# Mutating a minibinder against citrate lyase holo-[acyl-carrier protein] synthase

The target was citrate lyase holo-[acyl-carrier protein] synthase from Lactobacillaceae.

Target sequence: MWLKMSNPFQNLTGPAITLPQMLATRDWRSDQQLKLLQTYLGTTLIWSSVRIPGPIKTGPRLVTAYQAILAHLNQYYGVRVLASGQFDWATGFEFYLILNQTASTVKQHLITIEQNPGFSQLCDLDVLTLVNNQLHQTNRHGLDLPVRPCLICGADAKVCSRSRRHGLVDVQRTVDEIITVGWREI

Starting minibinder: MMTKEERKKLLKKAYKKYKEEMEEVFKRLKKENPDISENGINIDDLDDDNIEEFFDILSEYYGEDIFED

Backbone model:
């Protein structure tokens, strides 16, 4: 939808990405995650990627909010941060931290961040380690995992997806409001 | 609870709607299957990990109800 009057979003102003572009970024991400953990043996990797439906994945206010989360995590982990970085891609802002901390402790902390209502619902915060020289992630496996809650009502996202055409507009409006508020540091 | 056969049935429905996109995803997931690039997807040959990866990629790009009837 390229018409100027038909862009309903104040904060999603980046280019519309294509599926091949997203697939290339997913390949890049896996390669980077593996290389980081091979460089920093025995560490835990936090990797953040965008969790926003639709083909537009970035905008200036969105980038600012993700950078605030990265800054918060750097402060929280302090001297345990061995490396961090960020990537301002058209396919979405991504960041990482390499931590001298157990994956279990990191995962418990990130669950509390992801459970806060607001901007952290727009992040996929993954916890990765290296096991037998392969990436190990405990985030999702199989269709038996609970679907994420609906951003609007908090109920089963399956129920909200059945009204997708009308609900998609409402989901995207809610995303736009979340971005406008930004991430609030505690 | 969704079985392996139910997941394959949903992927076959999605393939009818999104053939070119699914063929691109399949090529990236099944490097050892050259028939995908010329002869289309054989969804019946996918293992559980490949089926899950298909669902993740398509859901991330199109949204979660791509598989609705």
């Amino acid at each position: 939808m390229w018409l100027k009057m038909s862009n309903p979003f104040q904060n999603l102003t980046g280019p519309a990405i294509t599926l091949p572009q997203m697939l290339a970024t997913r390949d890049w991400r896996s390669d980077q995650q593996l290389k980081l953990l091979q460089t920093y043996l025995g560490t835990t990797l936090i990797w953040s990627s965008v969790r926003i439906p639709g083909p537009i994945k970035t905008g200036p206010r969105l980038v600012t909010a993700y950078q605030a989360i990265l800054a918060h995590l750097n402060q929280y982990y302090g001297v345990r941060v061995l490396a961090s970085g960020q990537f301002d891609w058209a396919t979405g802002f991504e960041f990482y931290l390499i931590l001298n901390q157990t994956a279990s402790t990191v995962k418990q902390h990130l669950i509390t961040i992801e459970q806060n209502p607001g901007f952290s619902q727009l992040c996929d915060l993954d916890v990765l380690t290296l096991v037998n020289n392969q990436l190990h992630q405990t985030n999702r496996h199989g269709l038996d995992l609970p679907v994420r809650p609906c951003l609007i009502c908090g109920a089963d996202a399956k129920v909200c997806s059945r009204s997708r055409r009308h609900g998609l507009v409402d989901v995207q409006r809610t995303v736009d409001e979340i971005i406008t508020v930004g991430w609030r540091e505690i | 609870m969704m079985t392996k056969e139910e997941r394959k049935k949903l992927l076959k429905k999605a393939y009818k709607k999104y053939k070119e996109e699914m063929e691109e995803v399949f090529k990236r997931l099944k490097k050892e299957n050259p028939d995908i690039s010329e002869n289309g997807i054989n969804i019946d040959d996918l293992d559980d990990d490949n089926i899950e990866e298909f669902f993740d990629i398509l859901s991330e790009y199109y949204g979660e109800d791509i598989f609705e009837d």

All structures and binding outcomes described here were computed, not measured.

Step 1. Two binder loop residues were shortened, glutamate 64 to aspartate and glutamate 68 to aspartate. They had only grazed the target's Arg164 and Ser161, respectively. Predicted affinity was essentially unchanged, and the starting sequence remained the working design. In a shifted pose, Asp64 formed salt bridges with target Arg51 and Arg148, but binder Glu21 left target Leu19, perhaps offsetting the gain.

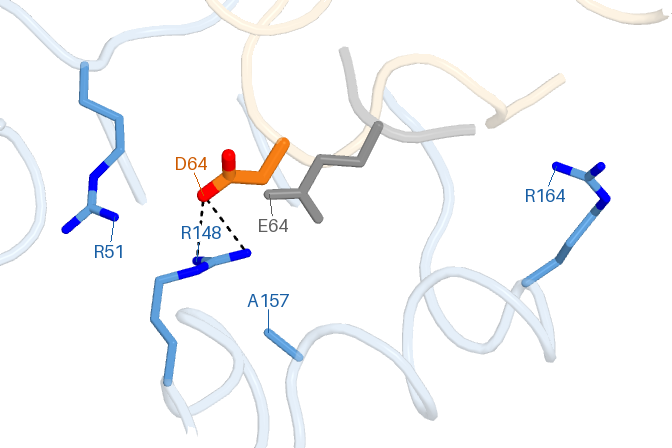
Glutamate 64 to aspartate near target Arg51, Arg148 and Arg164, with the old side chain gray, the new one orange and target residues blue. Dashes in these pictures mark polar contacts in a single prediction; a bond that most other predictions lack is treated as absent in the text.

Step 2. The binder's first helix took arginine 28 to phenylalanine and glutamate 32 to glutamine. Arg28 had lain against target Leu23 and paired with Asp27, while Glu32 had no lasting contact. The variant ranked better and became the working design. The pose shifted, with Phe28 resting on Leu23 and Asp27, Gln32 hydrogen-bonding to Asp27, and binder Lys31 taking over the salt bridge. An aromatic ring plausibly suits the exposed leucine, though either mutation could have been responsible.

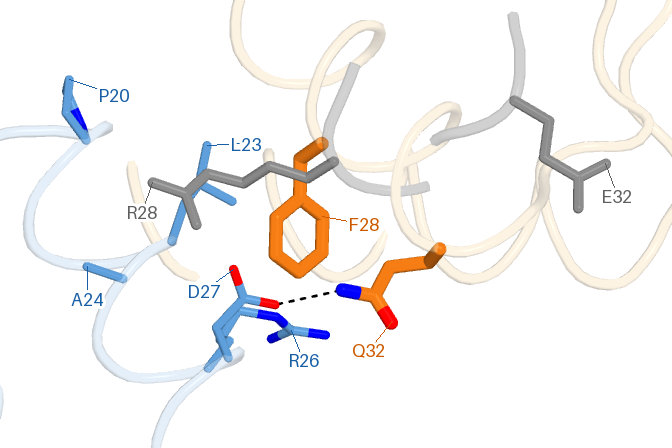
Arginine 28 to phenylalanine and glutamate 32 to glutamine, with target Leu23, Arg26 and Asp27.

Step 3. Next came glutamate 24 to aspartate in the binder's first helix and glutamate 60 to lysine in its third. Glu24 had skimmed target Leu19, Pro20 and Leu23. Glu60 had touched target Met22, paired with Arg26 and made backbone hydrogen bonds to Gly54 and Lys57. Both were predicted to be tolerated, without gain, and neither was kept. Asp24 stayed peripheral. Lys60 sat near the like charge of Arg26 but reached target Asp124, which may have compensated.

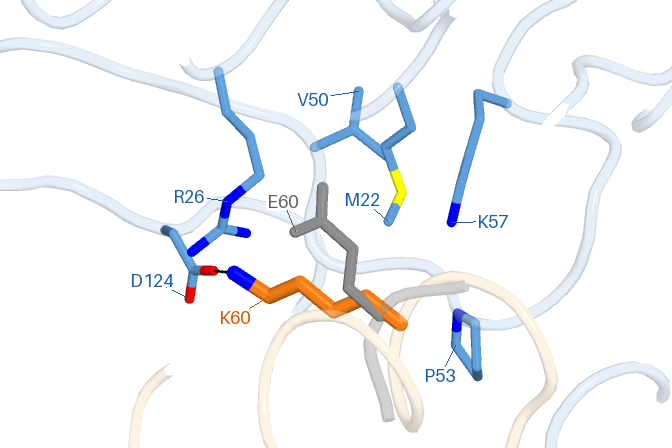
Glutamate 60 to lysine, with target Met22, Arg26, Lys57 and Asp124.

Step 4. Serine 59 to glutamate, in the binder's third helix, was combined with glutamate 64 to threonine in the following loop. Ser59 had brushed target Pro53 and Ser161, and Glu64 now lay against Ser161 and hydrogen-bonded to it. Predicted affinity increased sharply, and both mutations entered the working design. Glu59 paired with target Arg162. Thr64 nestled against Ser161 and Arg164, bonding through its backbone to Arg164 and through its hydroxyl to the backbone of target His166. The added charge pair and the closer fit to this target loop could each have helped.

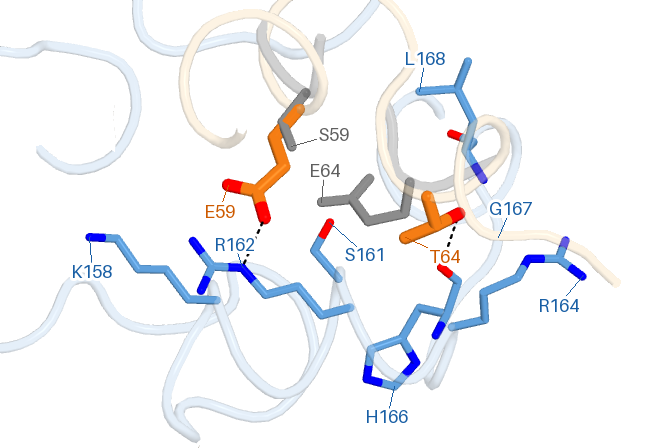
Glutamate 64 to threonine and serine 59 to glutamate, with target Ser161, Arg162, Arg164 and His166.

Step 5. The mutations were leucine 10 to asparagine in the binder's first helix, asparagine 39 to aspartate in its second, and threonine 64 to serine. Leu10 had leaned on target Arg162, Asn39 had no regular partner, and Thr64 held the Arg164 loop. This combination underperformed in silico and was dropped. Asn10 and Asp39 made no sustained contact, while Ser64 kept the His166 bond but lost the backbone bond to Arg164. Removing nonpolar surface at positions 10 and 64 may have loosened this side of the interface.

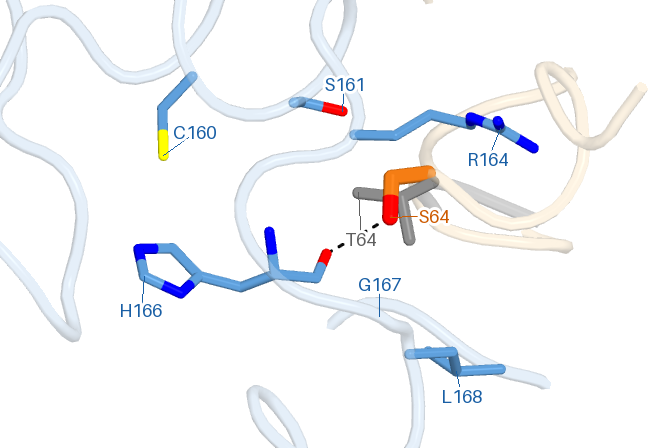
Threonine 64 to serine, with target Ser161, Arg164 and His166.

Step 6. Lysine 31 to arginine, in the binder's first helix, accompanied glutamate 59 to leucine. The old residues had formed salt bridges with target Asp27 and Arg162, respectively. The ranking hardly moved, so the working design stood. Arg31 preserved its bridge, whereas Leu59 only grazed target Pro53, suggesting that the charge pair at position 59 was dispensable.

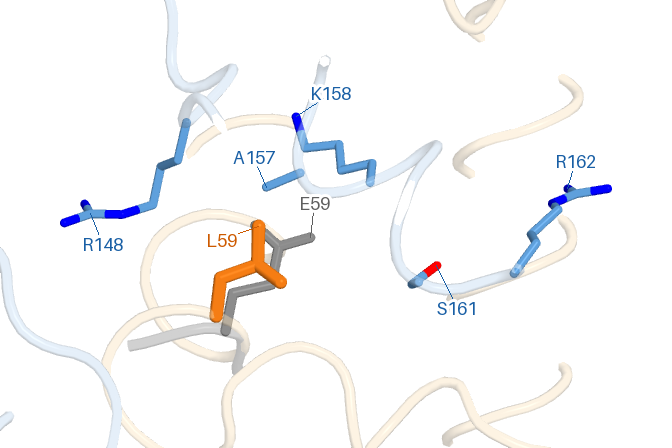
Glutamate 59 to leucine, with target Lys158, Ser161 and Arg162.

Step 7. Glutamate 24 to methionine was paired with tyrosine 61 to histidine in the binder's third helix. Glu24 had rested on target Leu19 and Pro20. Tyr61 had sat among target Ile17, Thr18, Leu19, Met22 and Pro55, hydrogen-bonding to the backbones of Ile17, Leu19 and Gly54. Predicted affinity held level, and the pair was not adopted. Met24 kept the same neighbors. His61 lost the hydrogen bonds but retained most of the packing, so a ring filling this site may matter more than those bonds.

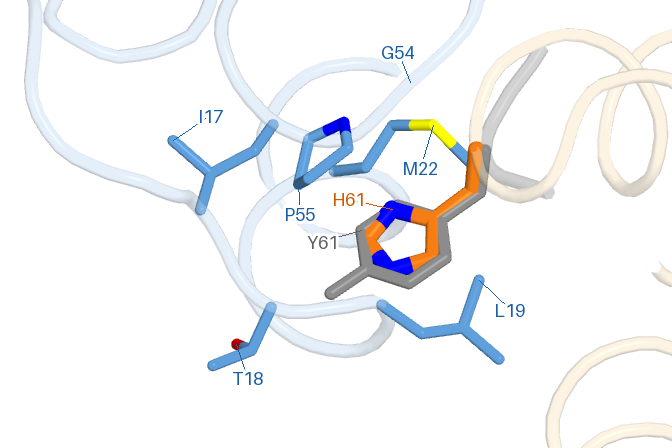
Tyrosine 61 to histidine, with target Ile17, Thr18, Leu19, Met22 and Pro55.

Step 8. Isoleucine 57 to leucine, in the binder's third helix, came with glutamate 68 to tyrosine. Ile57 had contacted target Leu23 and Arg26, and Glu68 had only approached Arg164. The result ranked far worse and was discarded. Leu57 kept only Arg26, while Tyr68 lay against target Ser163 and Arg164. Binder Thr64 lost its packing with Arg164, and Tyr61 its bond to target Gly54. The new ring may have crowded the loop, or the altered branching at 57 may have unseated the helix.

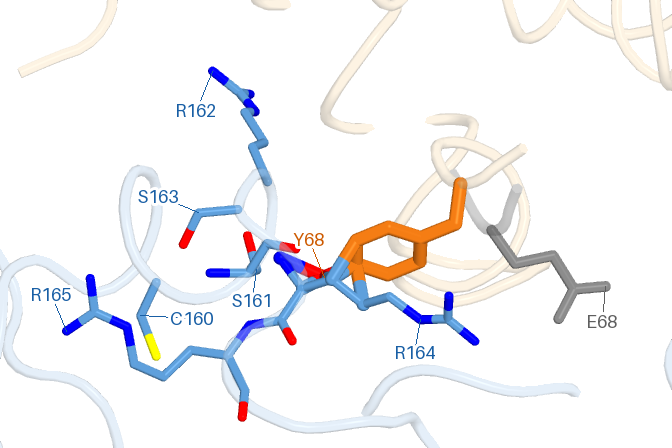
Glutamate 68 to tyrosine, with target Arg162, Ser163 and Arg164.

Step 9. This step made tyrosine 61 to asparagine and, in the binder's final loop, aspartate 65 to asparagine. Tyr61 had occupied the site beside target Leu19 and Met22, while Asp65 had paired with target Arg164 and touched Leu168. The mutations were predicted to be severely damaging and were not retained. Asn61 made only glancing contacts, and Asn65 kept Leu168 but lost the salt bridge. Unlike histidine, asparagine probably left the site underfilled, although the missing charge at 65 could share the blame.

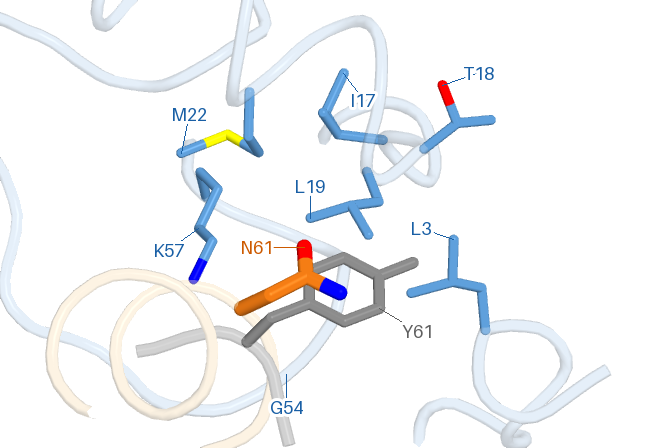
Tyrosine 61 to asparagine, with target Ile17, Leu19, Met22 and Gly54.

Step 10. Methionine 2 to leucine, in the binder's opening loop, was tried with glutamate 59 to leucine. Met2 had lain against target Arg162, which also formed Glu59's salt bridge. The variant performed on a par with the working design in silico and did not replace it. Both leucines contacted Arg162, and Leu59 also met target Ser161. Again, position 59 did not seem to need a charge.

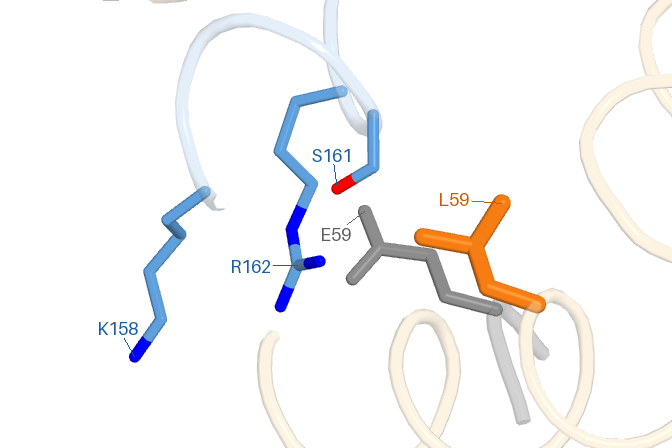
Glutamate 59 to leucine beside target Lys158, Ser161 and Arg162.

Step 11. Glutamate 52 to alanine, in the binder's third helix, joined glutamate 68 to arginine. Glu52 had bridged target Lys158 and Arg162, whereas Glu68 had merely skirted Arg164. Predicted affinity decreased, and both were set aside. Ala52 had no persistent contact, and Arg68 brushed target Arg164 and Gly167. Each mutation made the binder less negative opposite a basic surface, a likely reason for the decline.

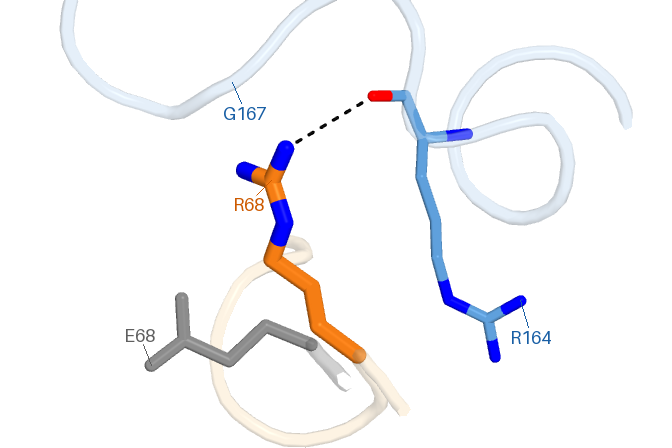
Glutamate 68 to arginine, with target Arg164 and Gly167.

Step 12. Three binder residues changed together: glutamate 24 to serine, phenylalanine 28 to methionine and isoleucine 57 to tyrosine. Between them they had covered target Leu19, Pro20, Leu23, Arg26 and Asp27, all on one helix. The variant ranked much worse and was abandoned. Its placement was too uncertain for contacts to be read. Reshaping so much of one face may have spoiled the fit, but no single mutation could be blamed.

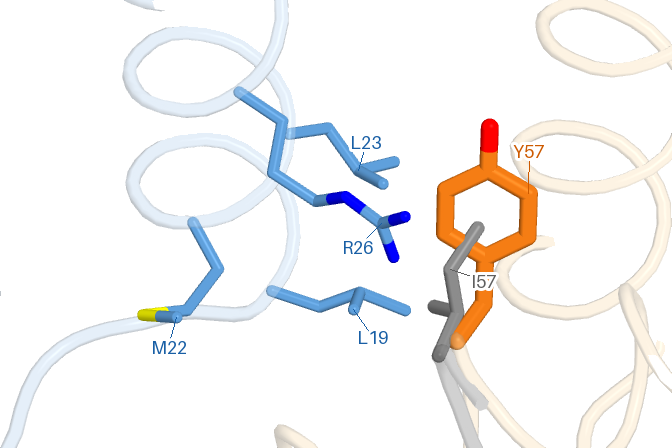
Isoleucine 57 to tyrosine, with target Leu19, Met22, Leu23 and Arg26.

Step 13. Tyrosine 15 to lysine, in the binder's first helix, went in with glutamate 24 to leucine and glutamate 60 to aspartate. Tyr15 had no stable target contact, Glu24 had touched target Leu19 and Pro20, and Glu60 had engaged target Met22, Arg26, Gly54 and Lys57. The set was predicted to be advantageous and became the working design. Lys15 remained unengaged. Leu24 settled on Leu19, joined by binder Glu21 and Val25, while Asp60 kept the old contacts and added a salt bridge to Lys57. Better cover of Leu19 and the extra charge pair were both plausible contributors.

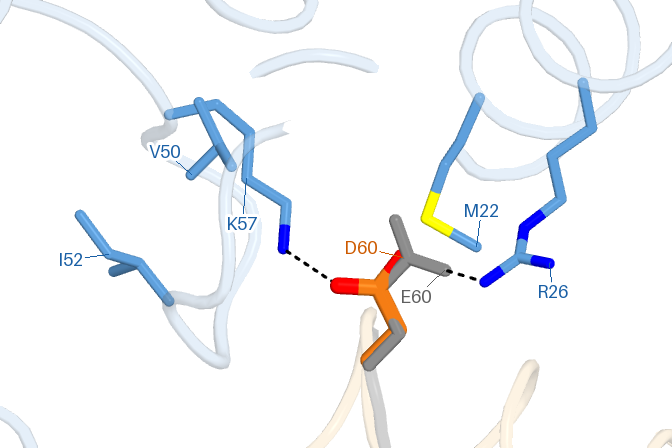
Glutamate 60 to aspartate, with target Met22, Arg26 and Lys57.

Step 14. The binder's first helix received arginine 7 to tyrosine and glutamate 21 to alanine. Arg7 had no consistent partner, and Glu21 had rested against target Leu19. Predicted affinity fell steeply, leaving the working design in place. No reliable binding position emerged, so contacts could not explain the loss. Alanine may have uncovered Leu19, but the tyrosine was equally suspect.

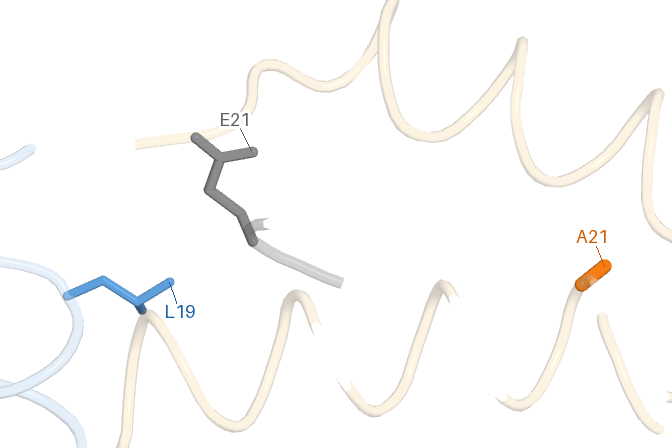
Glutamate 21 to alanine near target Leu19, with the variant laid onto the earlier design's pose.

Step 15. Methionine 1 to glycine, at the binder's N terminus, was tested with arginine 7 to tyrosine and glutamate 68 to arginine. Of the old residues, only Glu68 had a steady contact, now lying against target Arg164. The trio underperformed badly in silico and was rejected. Gly1 grazed target Val159, Tyr7 met Arg162, and Arg68 bonded to the backbone of Arg164. However, binder Thr64 lost its backbone bond to Arg164 and Asp65 its salt bridge, suggesting that the incoming positive charge disturbed the loop.

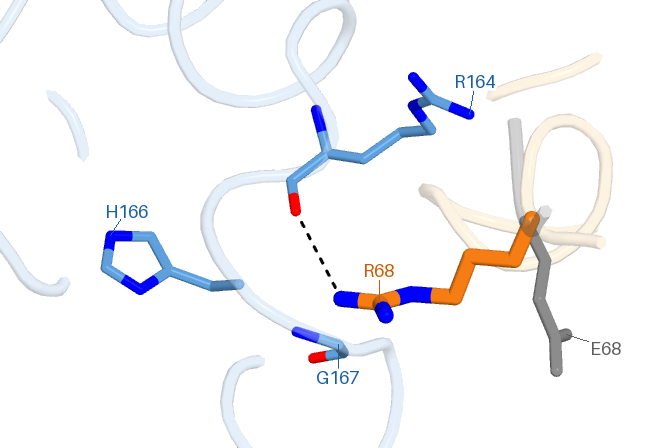
Glutamate 68 to arginine, with target Arg164, His166 and Gly167.

Step 16. Aspartate 47 to asparagine, at a binder loop position without steady target contact, was combined with glutamate 68 to arginine, replacing a neighbor of target Arg164. This ranked far below the working design and was not carried forward. Asn47 found no partner, Arg68 only skimmed the Arg164 loop, and binder Thr64 again lost its backbone bond. With Arg7 intact, suspicion fell more heavily on Arg68, though Asn47 also removed a negative charge.

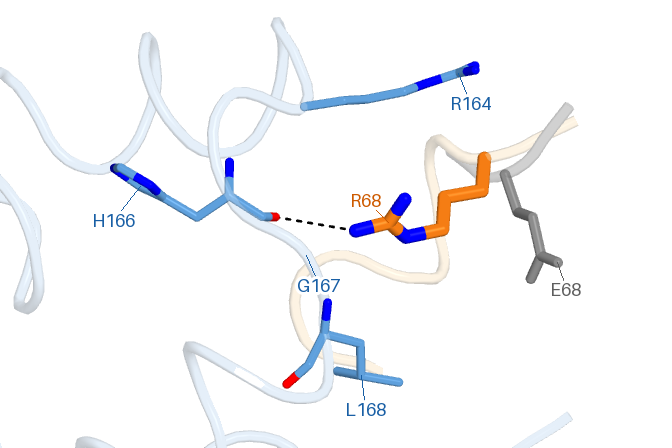
Glutamate 68 to arginine, with target Arg164, His166, Gly167 and Leu168.

Step 17. The binder's third helix took glutamate 59 to aspartate and tyrosine 62 to phenylalanine, alongside threonine 64 to serine. Glu59 had engaged target Ser161 and Arg162, Tyr62 had brushed target Leu19 and Leu168, and Thr64 had contacted target Ser161, Arg164, His166 and Leu168. Predicted affinity declined, and none was kept. Asp59 retained only its Ser161 bond, and Phe62 stayed marginal. Ser64 lost Arg164 and Leu168, and binder Asp56 and Asp65 lost their salt bridges to target Arg162 and Arg164. Since leucine had been tolerated at 59, threonine's missing methyl group was a reasonable suspect.

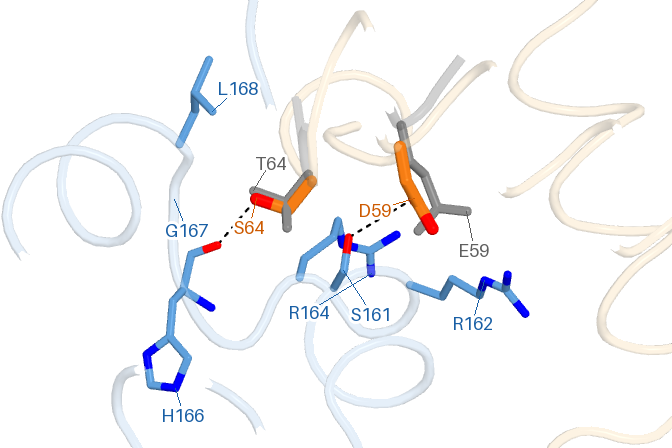
Threonine 64 to serine and glutamate 59 to aspartate, with target Ser161, Arg162, Arg164 and His166.

Step 18. Arginine 7 to tyrosine and glutamate 68 to arginine were joined by asparagine 33 to histidine in a binder loop. Arg7 and Asn33 had no lasting contacts, while Glu68 had flanked target Arg164. The combination was predicted to be highly damaging and was discarded. Tyr7 lay against target Arg162 and hydrogen-bonded to it, His33 stayed free, and Arg68 grazed target His166 and Gly167. As in step 15, binder Thr64 and Asp65 lost their bonds to Arg164, consistent with a poorly placed positive charge.

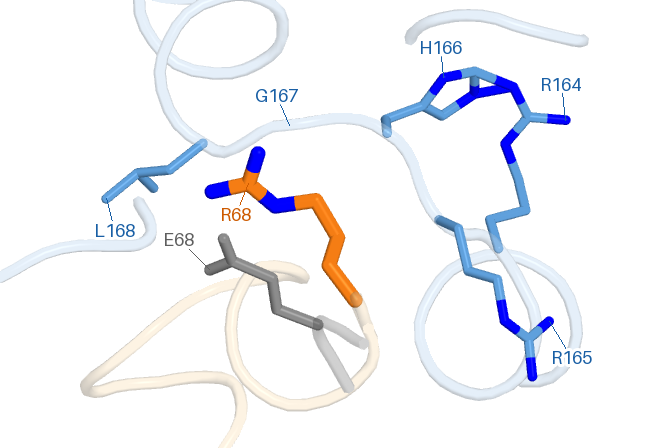
Glutamate 68 to arginine, with target Arg164, Arg165, His166 and Gly167.

The best design was the one from step 13, which also carried the mutations of steps 2 and 4. It ranked far better than the start, and its interface was predicted with confidence.

Final sequence: MMTKEERKKLLKKAKKKYKEEMELVFKFLKKQNPDISENGINIDDLDDDNIEEFFDILEDYYGTDIFED

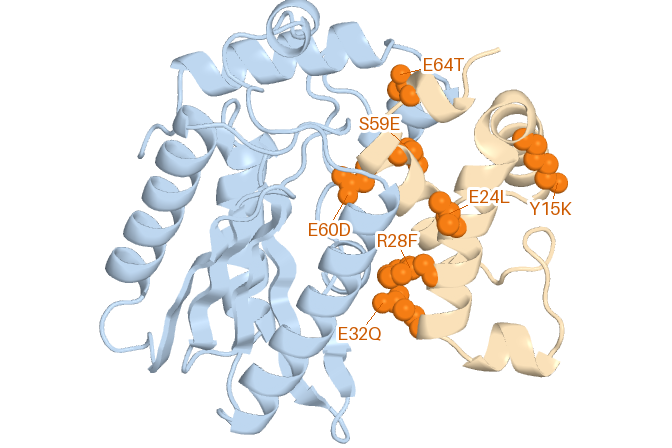
The final complex, with the target pale blue, the binder pale orange and side chains that differ from the start as orange spheres.

The predictions favored a binder that engaged two target surfaces, although mutations always came in groups and individual roles remain inferences. On the helix bearing target Leu19, Met22 and Leu23, they favored nonpolar cover from binder Leu24, Val25, Phe28 and Ile57, helped by the stalk of Glu21, and an aromatic ring at 61. Charge pairs bordered this patch, with binder Lys31 meeting target Asp27 and binder Asp60 meeting target Arg26 and Lys57.

Against the basic stretch of target Lys158, Arg162 and Arg164, the predictions favored acids at binder positions 52, 56, 65 and 68, nonpolar support from Leu10, and threonine at 64 to hydrogen-bond with the target backbone. Position 59 accepted either glutamate or leucine. The changes to avoid, on this computed evidence, were arginine or tyrosine at 68, serine at 64, a small polar residue at 61, tyrosine at 7 and replacement of Ile57, each of which appeared only in variants that ranked worse.